# Reading a nanobody interface on a PaaI family thioesterase

The surface this nanobody covers lies mostly near the N-terminus of its target, a PaaI family thioesterase from an unclassified Alcaligenaceae bacterium. It consists largely of loops, bordered by helix and strand, and mixes aromatic side chains with acidic ones.

Target sequence: MSESSELAGYHFVDRNSNFSDLTGPYYMKKEPGKEVSLGLKLEKKHMNSLGRAHGGILMTLADNALGDAVEALFDEPASLVTVSMNTEFVGAAMEGDWVVSEARILKRQGRLLFVDCVLRVEQRVVLHASAVMARVKSA

Starting nanobody: QVQLQESGGGLVQPGGSLRLSCAASGDISSLRFTGWYRQSPGKQRELVATITKKGVTYHVYSVKGRFTISRENAKNAWYLQMNSLKPEDTGVYYCHAGYGKEPPSWGQGTQVTVSS

Predicted complex (target, then binder):
Amino acid sequence: MSESSELAGYHFVDRNSNFSDLTGPYYMKKEPGKEVSLGLKLEKKHMNSLGRAHGGILMTLADNALGDAVEALFDEPASLVTVSMNTEFVGAAMEGDWVVSEARILKRQGRLLFVDCVLRVEQRVVLHASAVMARVKSA
Amino acid sequence: QVQLQESGGGLVQPGGSLRLSCAASGDISSLRFTGWYRQSPGKQRELVATITKKGVTYHVYSVKGRFTISRENAKNAWYLQMNSLKPEDTGVYYCHAGYGKEPPSWGQGTQVTVSS
Repeated sequence: MSESSELAGYHFVDRNSNFSDLTGPYYMKKEPGKEVSLGLKLEKKHMNSLGRAHGGILMTLADNALGDAVEALFDEPASLVTVSMNTEFVGAAMEGDWVVSEARILKRQGRLLFVDCVLRVEQRVVLHASAVMARVKSA
Repeated sequence: QVQLQESGGGLVQPGGSLRLSCAASGDISSLRFTGWYRQSPGKQRELVATITKKGVTYHVYSVKGRFTISRENAKNAWYLQMNSLKPEDTGVYYCHAGYGKEPPSWGQGTQVTVSS
């Protein structure tokens, strides 16, 4: 197994959760005029019994990426919950792959946000997810 | 604005050890993460190790068991102990730190050269 360079423009982020500590490390890229992109380099701990990325890690990355994109809509801290998420596992991802997100906001209606994303390894789509998220009052 | 300064780099033979230090200009107790990146010639910077405010550590696989990150909030500093150094560890080492999802602060870098 060889180490590869970090993707250009991505930097480590602490997501402030025990689950993210276990599943990470996560990386983030934010360019002016573009949605936040979240990245994860797949390690042995992310593999299923067949030696491919566990579907759960890809779903975790997608959920985090969608949340990040929605959070960027607000000038102030926002508490978000995922109401529903549907996923299609389009392709395989392997140990050593960089998986990155491309999210978009489809519609904002009141406290509801309709969003989707793709996860890519280079040019290949490996997952598509669509979700409804809700803004809730902050504590 | 936390200012960061690395020290402890140098030239060392394969199998040797170095200890890098990152000194911060102010209190680091609220930084959610502190850590080290490196940049080898012709490559992008890569994460080497992190330690969070809660004490959770991560080391990239290639240095696991050889490098150890630590953090001393009272001294506004964190460290990278590098043992069993190999030529492929050669590069510029940067300390970095941040408060969460915001882009991290970076040091200016210290050269580590491992060669016979």

All structures and binding effects here come from computation, not experiment. Residues are numbered sequentially along each chain, without an antibody numbering scheme. Each design is built on and compared with the working design, the best so far, and only improvements are carried forward.

## Design 1: G100R

The binder's Gly100, in CDR3, only grazes the target's Val13 and Asp14. Arginine here is expected to reduce affinity sharply. No reliable binding pose emerges, perhaps because the present surroundings leave little room for a long side chain.

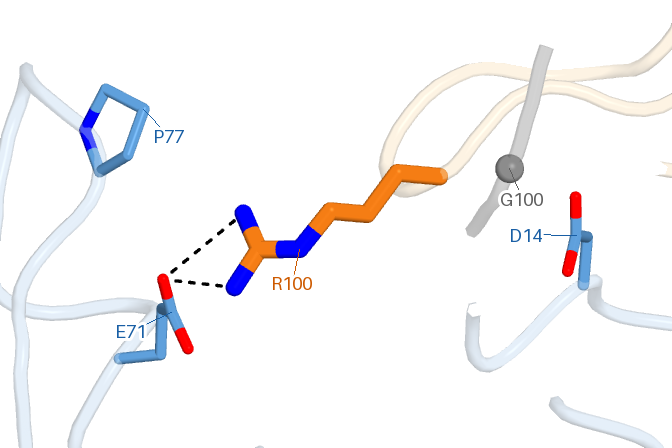
G100R near the target's Asp14, Glu71 and Pro77, with the old side chain gray, the new one orange and target residues blue. These views use one predicted model apiece and draw its polar contacts as dashes; the text goes by what most predictions agree on, which may be fewer bonds.

## Design 2: F33L and K54R

The binder's Phe33 (CDR1) rests against the target's Phe12 and Asp14, while Lys54 (CDR2) hydrogen-bonds to Asn18 and forms a salt bridge with Asp21. A large loss of affinity is predicted for the pair. The complex cannot be modelled convincingly, and neither swap can be singled out.

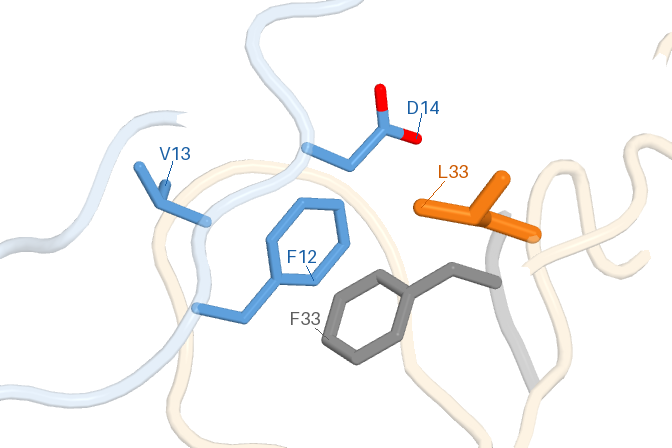
F33L beside the target's Phe12, Val13 and Asp14.

## Design 3: K54N

This swap changes only the binder's Lys54, partner of the target's Asn18 and Asp21. Affinity is expected to fall steeply. The pose becomes uncertain, possibly because short, neutral asparagine lacks the reach and charge to engage this polar patch.

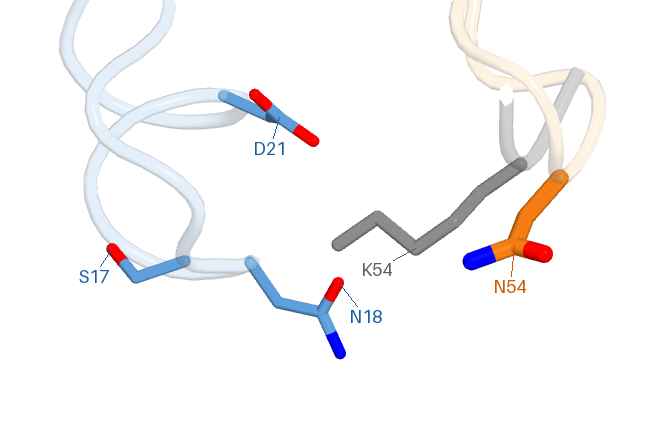
K54N with the target's Ser17, Asn18 and Asp21.

## Design 4: Y58F and P104V

The binder's Tyr58 (CDR2) lies against the target's Pro25 and Glu43, hydrogen-bonding to the latter, and Pro104 (CDR3) touches His11. Together the swaps are expected to reduce affinity greatly. There is no dependable pose, and either the missing hydroxyl or the loss of proline's rigidity could be responsible.

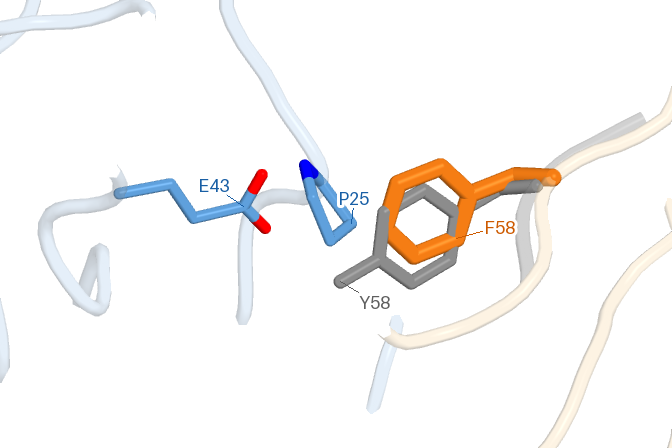
Y58F laid onto the earlier design's pose, near the target's Pro25 and Glu43.

## Design 5: Y58K

Lysine replaces the binder's Tyr58, which contacts the target's Pro25 and Glu43. Predicted affinity drops heavily, and the binder has no clear placement. Lysine could in principle pair with glutamate, but it probably cannot replace a flat ring that also donates a hydrogen bond.

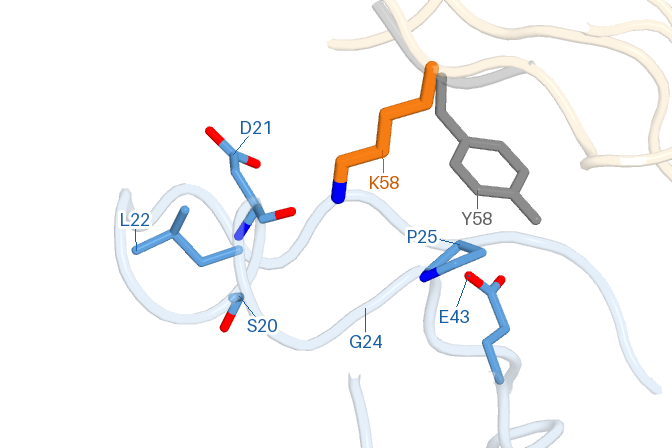
Y58K laid onto the earlier design's pose, among the target's Ser20, Asp21, Leu22, Gly24, Pro25 and Glu43.

## Design 6: G100L

The binder's Gly100, in light contact with the target's Val13 and Asp14, now becomes leucine. This is expected to reduce affinity severely. As with arginine, the pose is unresolved, which suggests that added bulk fits poorly in this version of the interface.

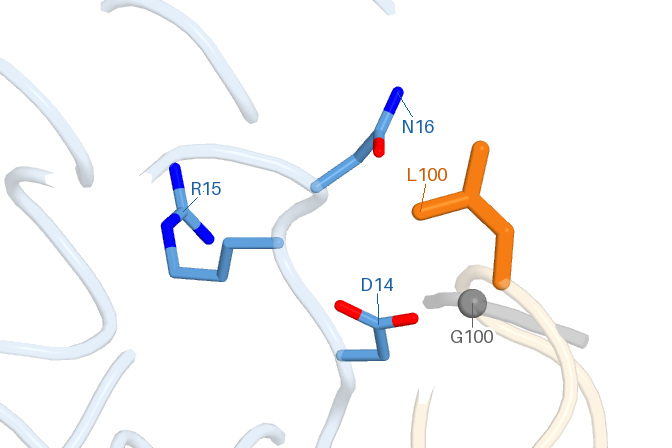
G100L alongside the target's Asp14, Arg15 and Asn16.

## Design 7: P104L

Here the binder's Pro104, which sits against the target's His11, is swapped alone. Much lower affinity is expected, and no trustworthy complex forms. Proline restricts the backbone, so it may hold CDR3 in a shape that leucine cannot maintain.

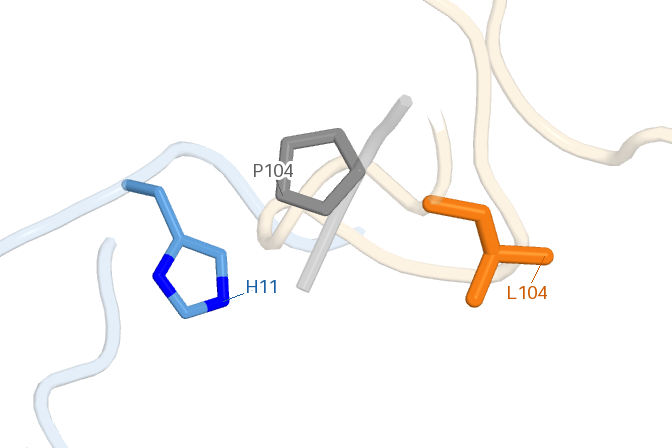
P104L laid onto the earlier design's pose, next to the target's His11.

## Design 8: F33I

Isoleucine replaces the binder's Phe33 where it meets the target's Phe12 and Asp14. Affinity is expected to stay about the same, so the swap is not kept.

Ile33 preserves both contacts, suggesting that a ring is not essential. Elsewhere, gains and losses may cancel. The binder's Lys54 releases the target's Asn18 and Asp21, while Arg32 gains a salt bridge to Asp21 and Gly100 a backbone hydrogen bond to Asp14.

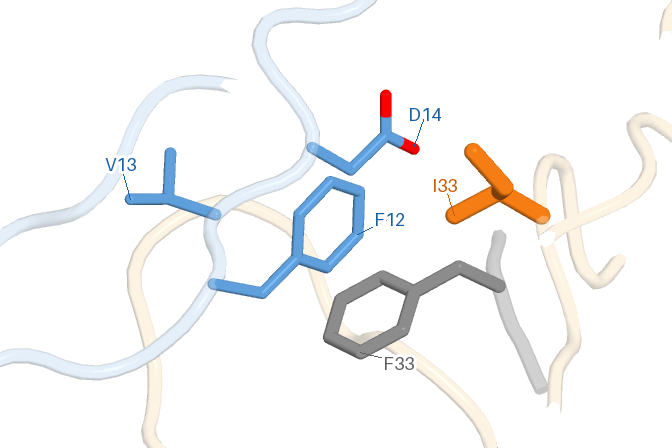
F33I with the target's Phe12, Val13 and Asp14.

## Design 9: H96F

The binder's His96, in CDR3, leans on the target's Phe12. Phenylalanine is expected to enhance affinity, and this becomes the working design.

Phe96 touches the same residue, and its nonpolar ring probably suits that aromatic partner better than polar histidine does. The binder's Lys54 trades the target's Asn18 and Asp21 for a hydrogen bond to Asn16, so its salt bridge is apparently dispensable here.

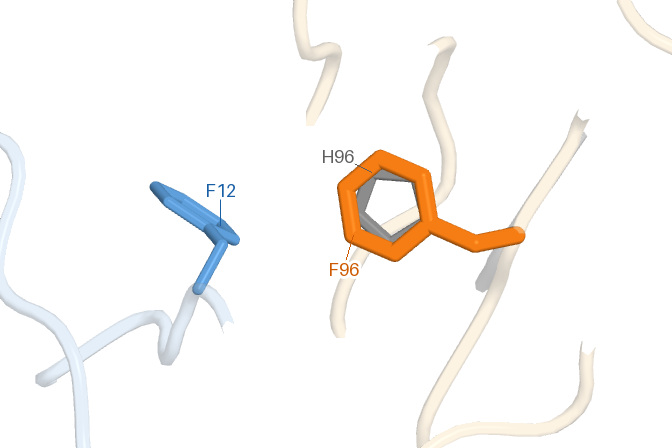
H96F against the target's Phe12.

## Design 10: P104W

Tryptophan takes the place of the binder's Pro104, beside the target's His11. The prediction is a major reduction in affinity, with no credible pose. A large aromatic side chain serves no better than leucine, consistent with a need for proline's compact, rigid shape.

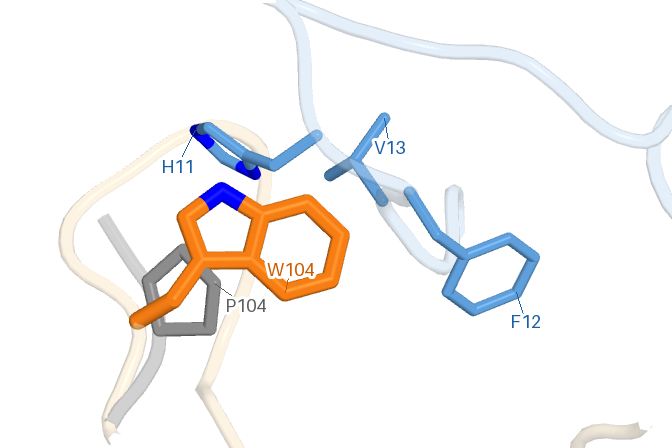
P104W laid onto the earlier design's pose, by the target's His11, Phe12 and Val13.

## Design 11: F33L

The binder's Phe33, which touches the target's Phe12 and Asp14, becomes leucine, this time as a single swap. It is expected to reduce affinity substantially.

Leu33 retains both contacts. The binder's Thr50 loses the target's Phe12, Lys54 loses Asn16 and Val56 loses Asp21, although other contacts appear. These shifts do not clearly explain why leucine fares so much worse than isoleucine did.

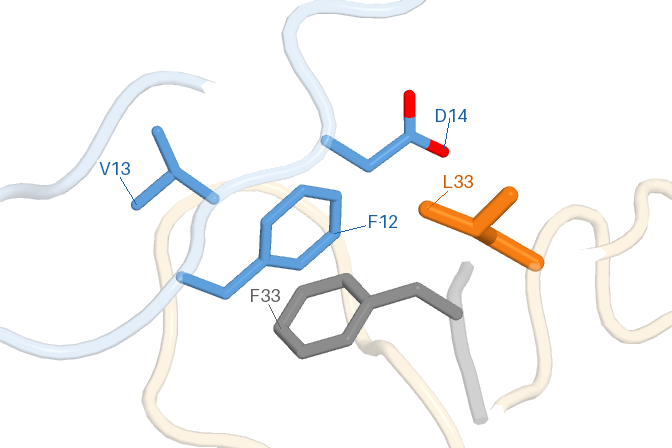
F33L next to the target's Phe12, Val13 and Asp14.

## Design 12: R32S and T52L

The binder's Arg32 (CDR1) lies along the target's Asp14 and Asn16, and Thr52 (CDR2) just brushes Asp14. The pair is expected to enhance affinity greatly, and both swaps join H96F in the working design.

Ser32 hydrogen-bonds to the target's Asp14, and Leu52 reaches Phe12. The binder's Lys54 returns from Asn16 to Asn18 and Asp21, while Gly100 gains a backbone hydrogen bond with Asp14. A compact polar partner for the aspartate and more hydrophobic cover for the ring may both help, but their shares cannot be separated.

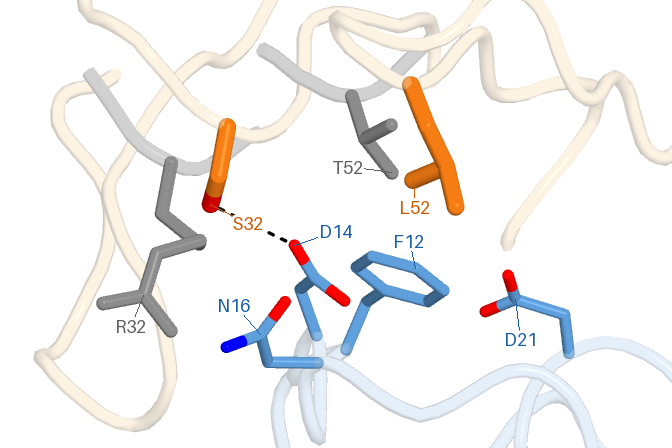
R32S and T52L with the target's Phe12, Asp14, Asn16 and Asp21.

## Design 13: S32T

The binder's Ser32, hydrogen-bonded to the target's Asp14, becomes threonine. Little change in affinity is expected, and serine stays. Thr32 makes the same contacts, so the shared hydroxyl is probably what counts.

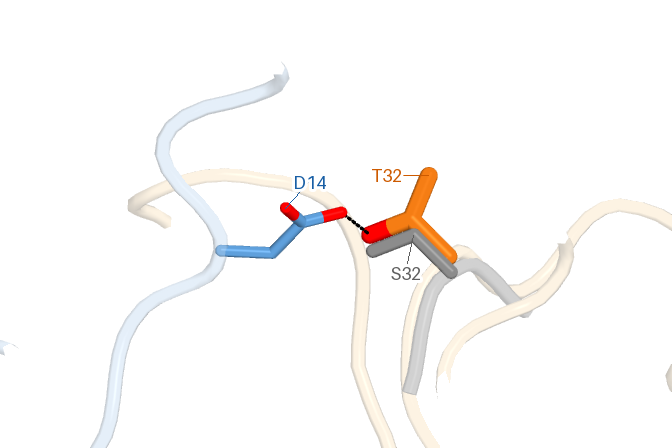
S32T beside the target's Asp14.

## Design 14: T50L and K54Q

In the binder's CDR2, Thr50 touches the target's Phe12, and Lys54 engages Asn18 and Asp21. These swaps are expected to reduce affinity by a wide margin, and they leave the pose in doubt. Leucine may crowd Phe12, or glutamine may suit the polar patch poorly, but neither is tested alone.

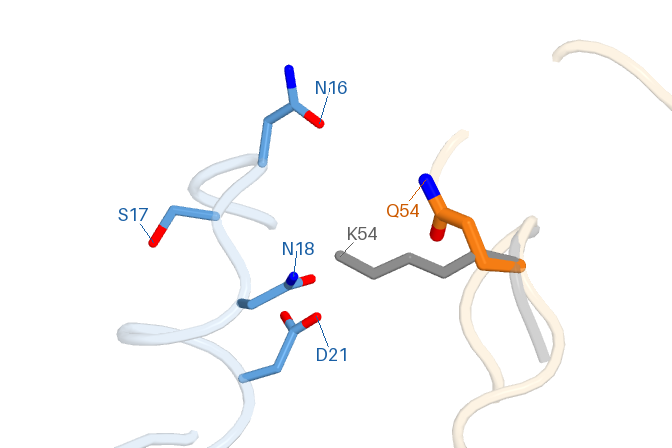
K54Q laid onto the earlier design's pose, near the target's Asn16, Ser17, Asn18 and Asp21.

## Design 15: G100R

The binder's Gly100 now shares a backbone hydrogen bond with the target's Asp14. Swapping it for arginine is expected to enhance affinity, and the swap is kept.

Arg100 preserves that bond, adds a salt bridge to Asp14 and contacts Asn16. In design 1, the binder's Arg32 still occupied those two target residues, so replacing it may have freed the space. That remains an inference, since positions 52 and 96 have also changed.

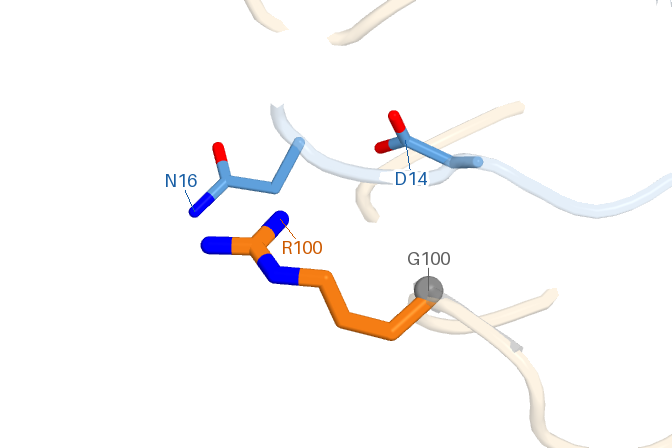
G100R with the target's Asp14 and Asn16.

## What this target wants from a binder

The best design carries R32S, T52L, H96F and G100R. Its interface is modelled with confidence, and its predicted affinity is far above that of the start.

Final nanobody: QVQLQESGGGLVQPGGSLRLSCAASGDISSLSFTGWYRQSPGKQRELVATILKKGVTYHVYSVKGRFTISRENAKNAWYLQMNSLKPEDTGVYYCFAGYRKEPPSWGQGTQVTVSS

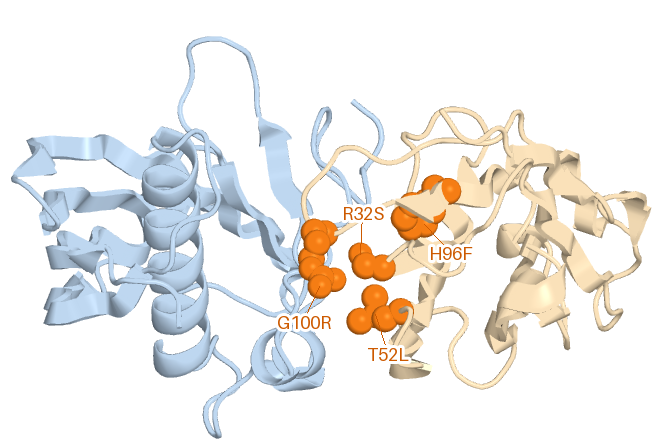
The whole final complex, with the target pale blue, the binder pale orange and side chains that differ from the start as orange spheres.

The predictions favor a largely hydrophobic pocket around the target's Phe12, built from the binder's Phe33, Thr50, Leu52 and Phe96. At the target's Asp14, they favor a small hydroxyl side chain at binder position 32 together with arginine at 100.

They also favor retaining the binder's Lys54 by the target's Asn18 and Asp21, Tyr58 by Pro25 and Glu43, and Pro104 by His11. Every design that changes these fares much worse, though some carry a second swap. The binder's Lys101 forms salt bridges with the target's Asp68 and Glu71, but its importance is untested.

The predictions argue against leucine at binder position 33, even though isoleucine is tolerated, and against bulk at 100 while Arg32 remains. A swap that is disfavored in one setting can be worth revisiting once its neighbors change.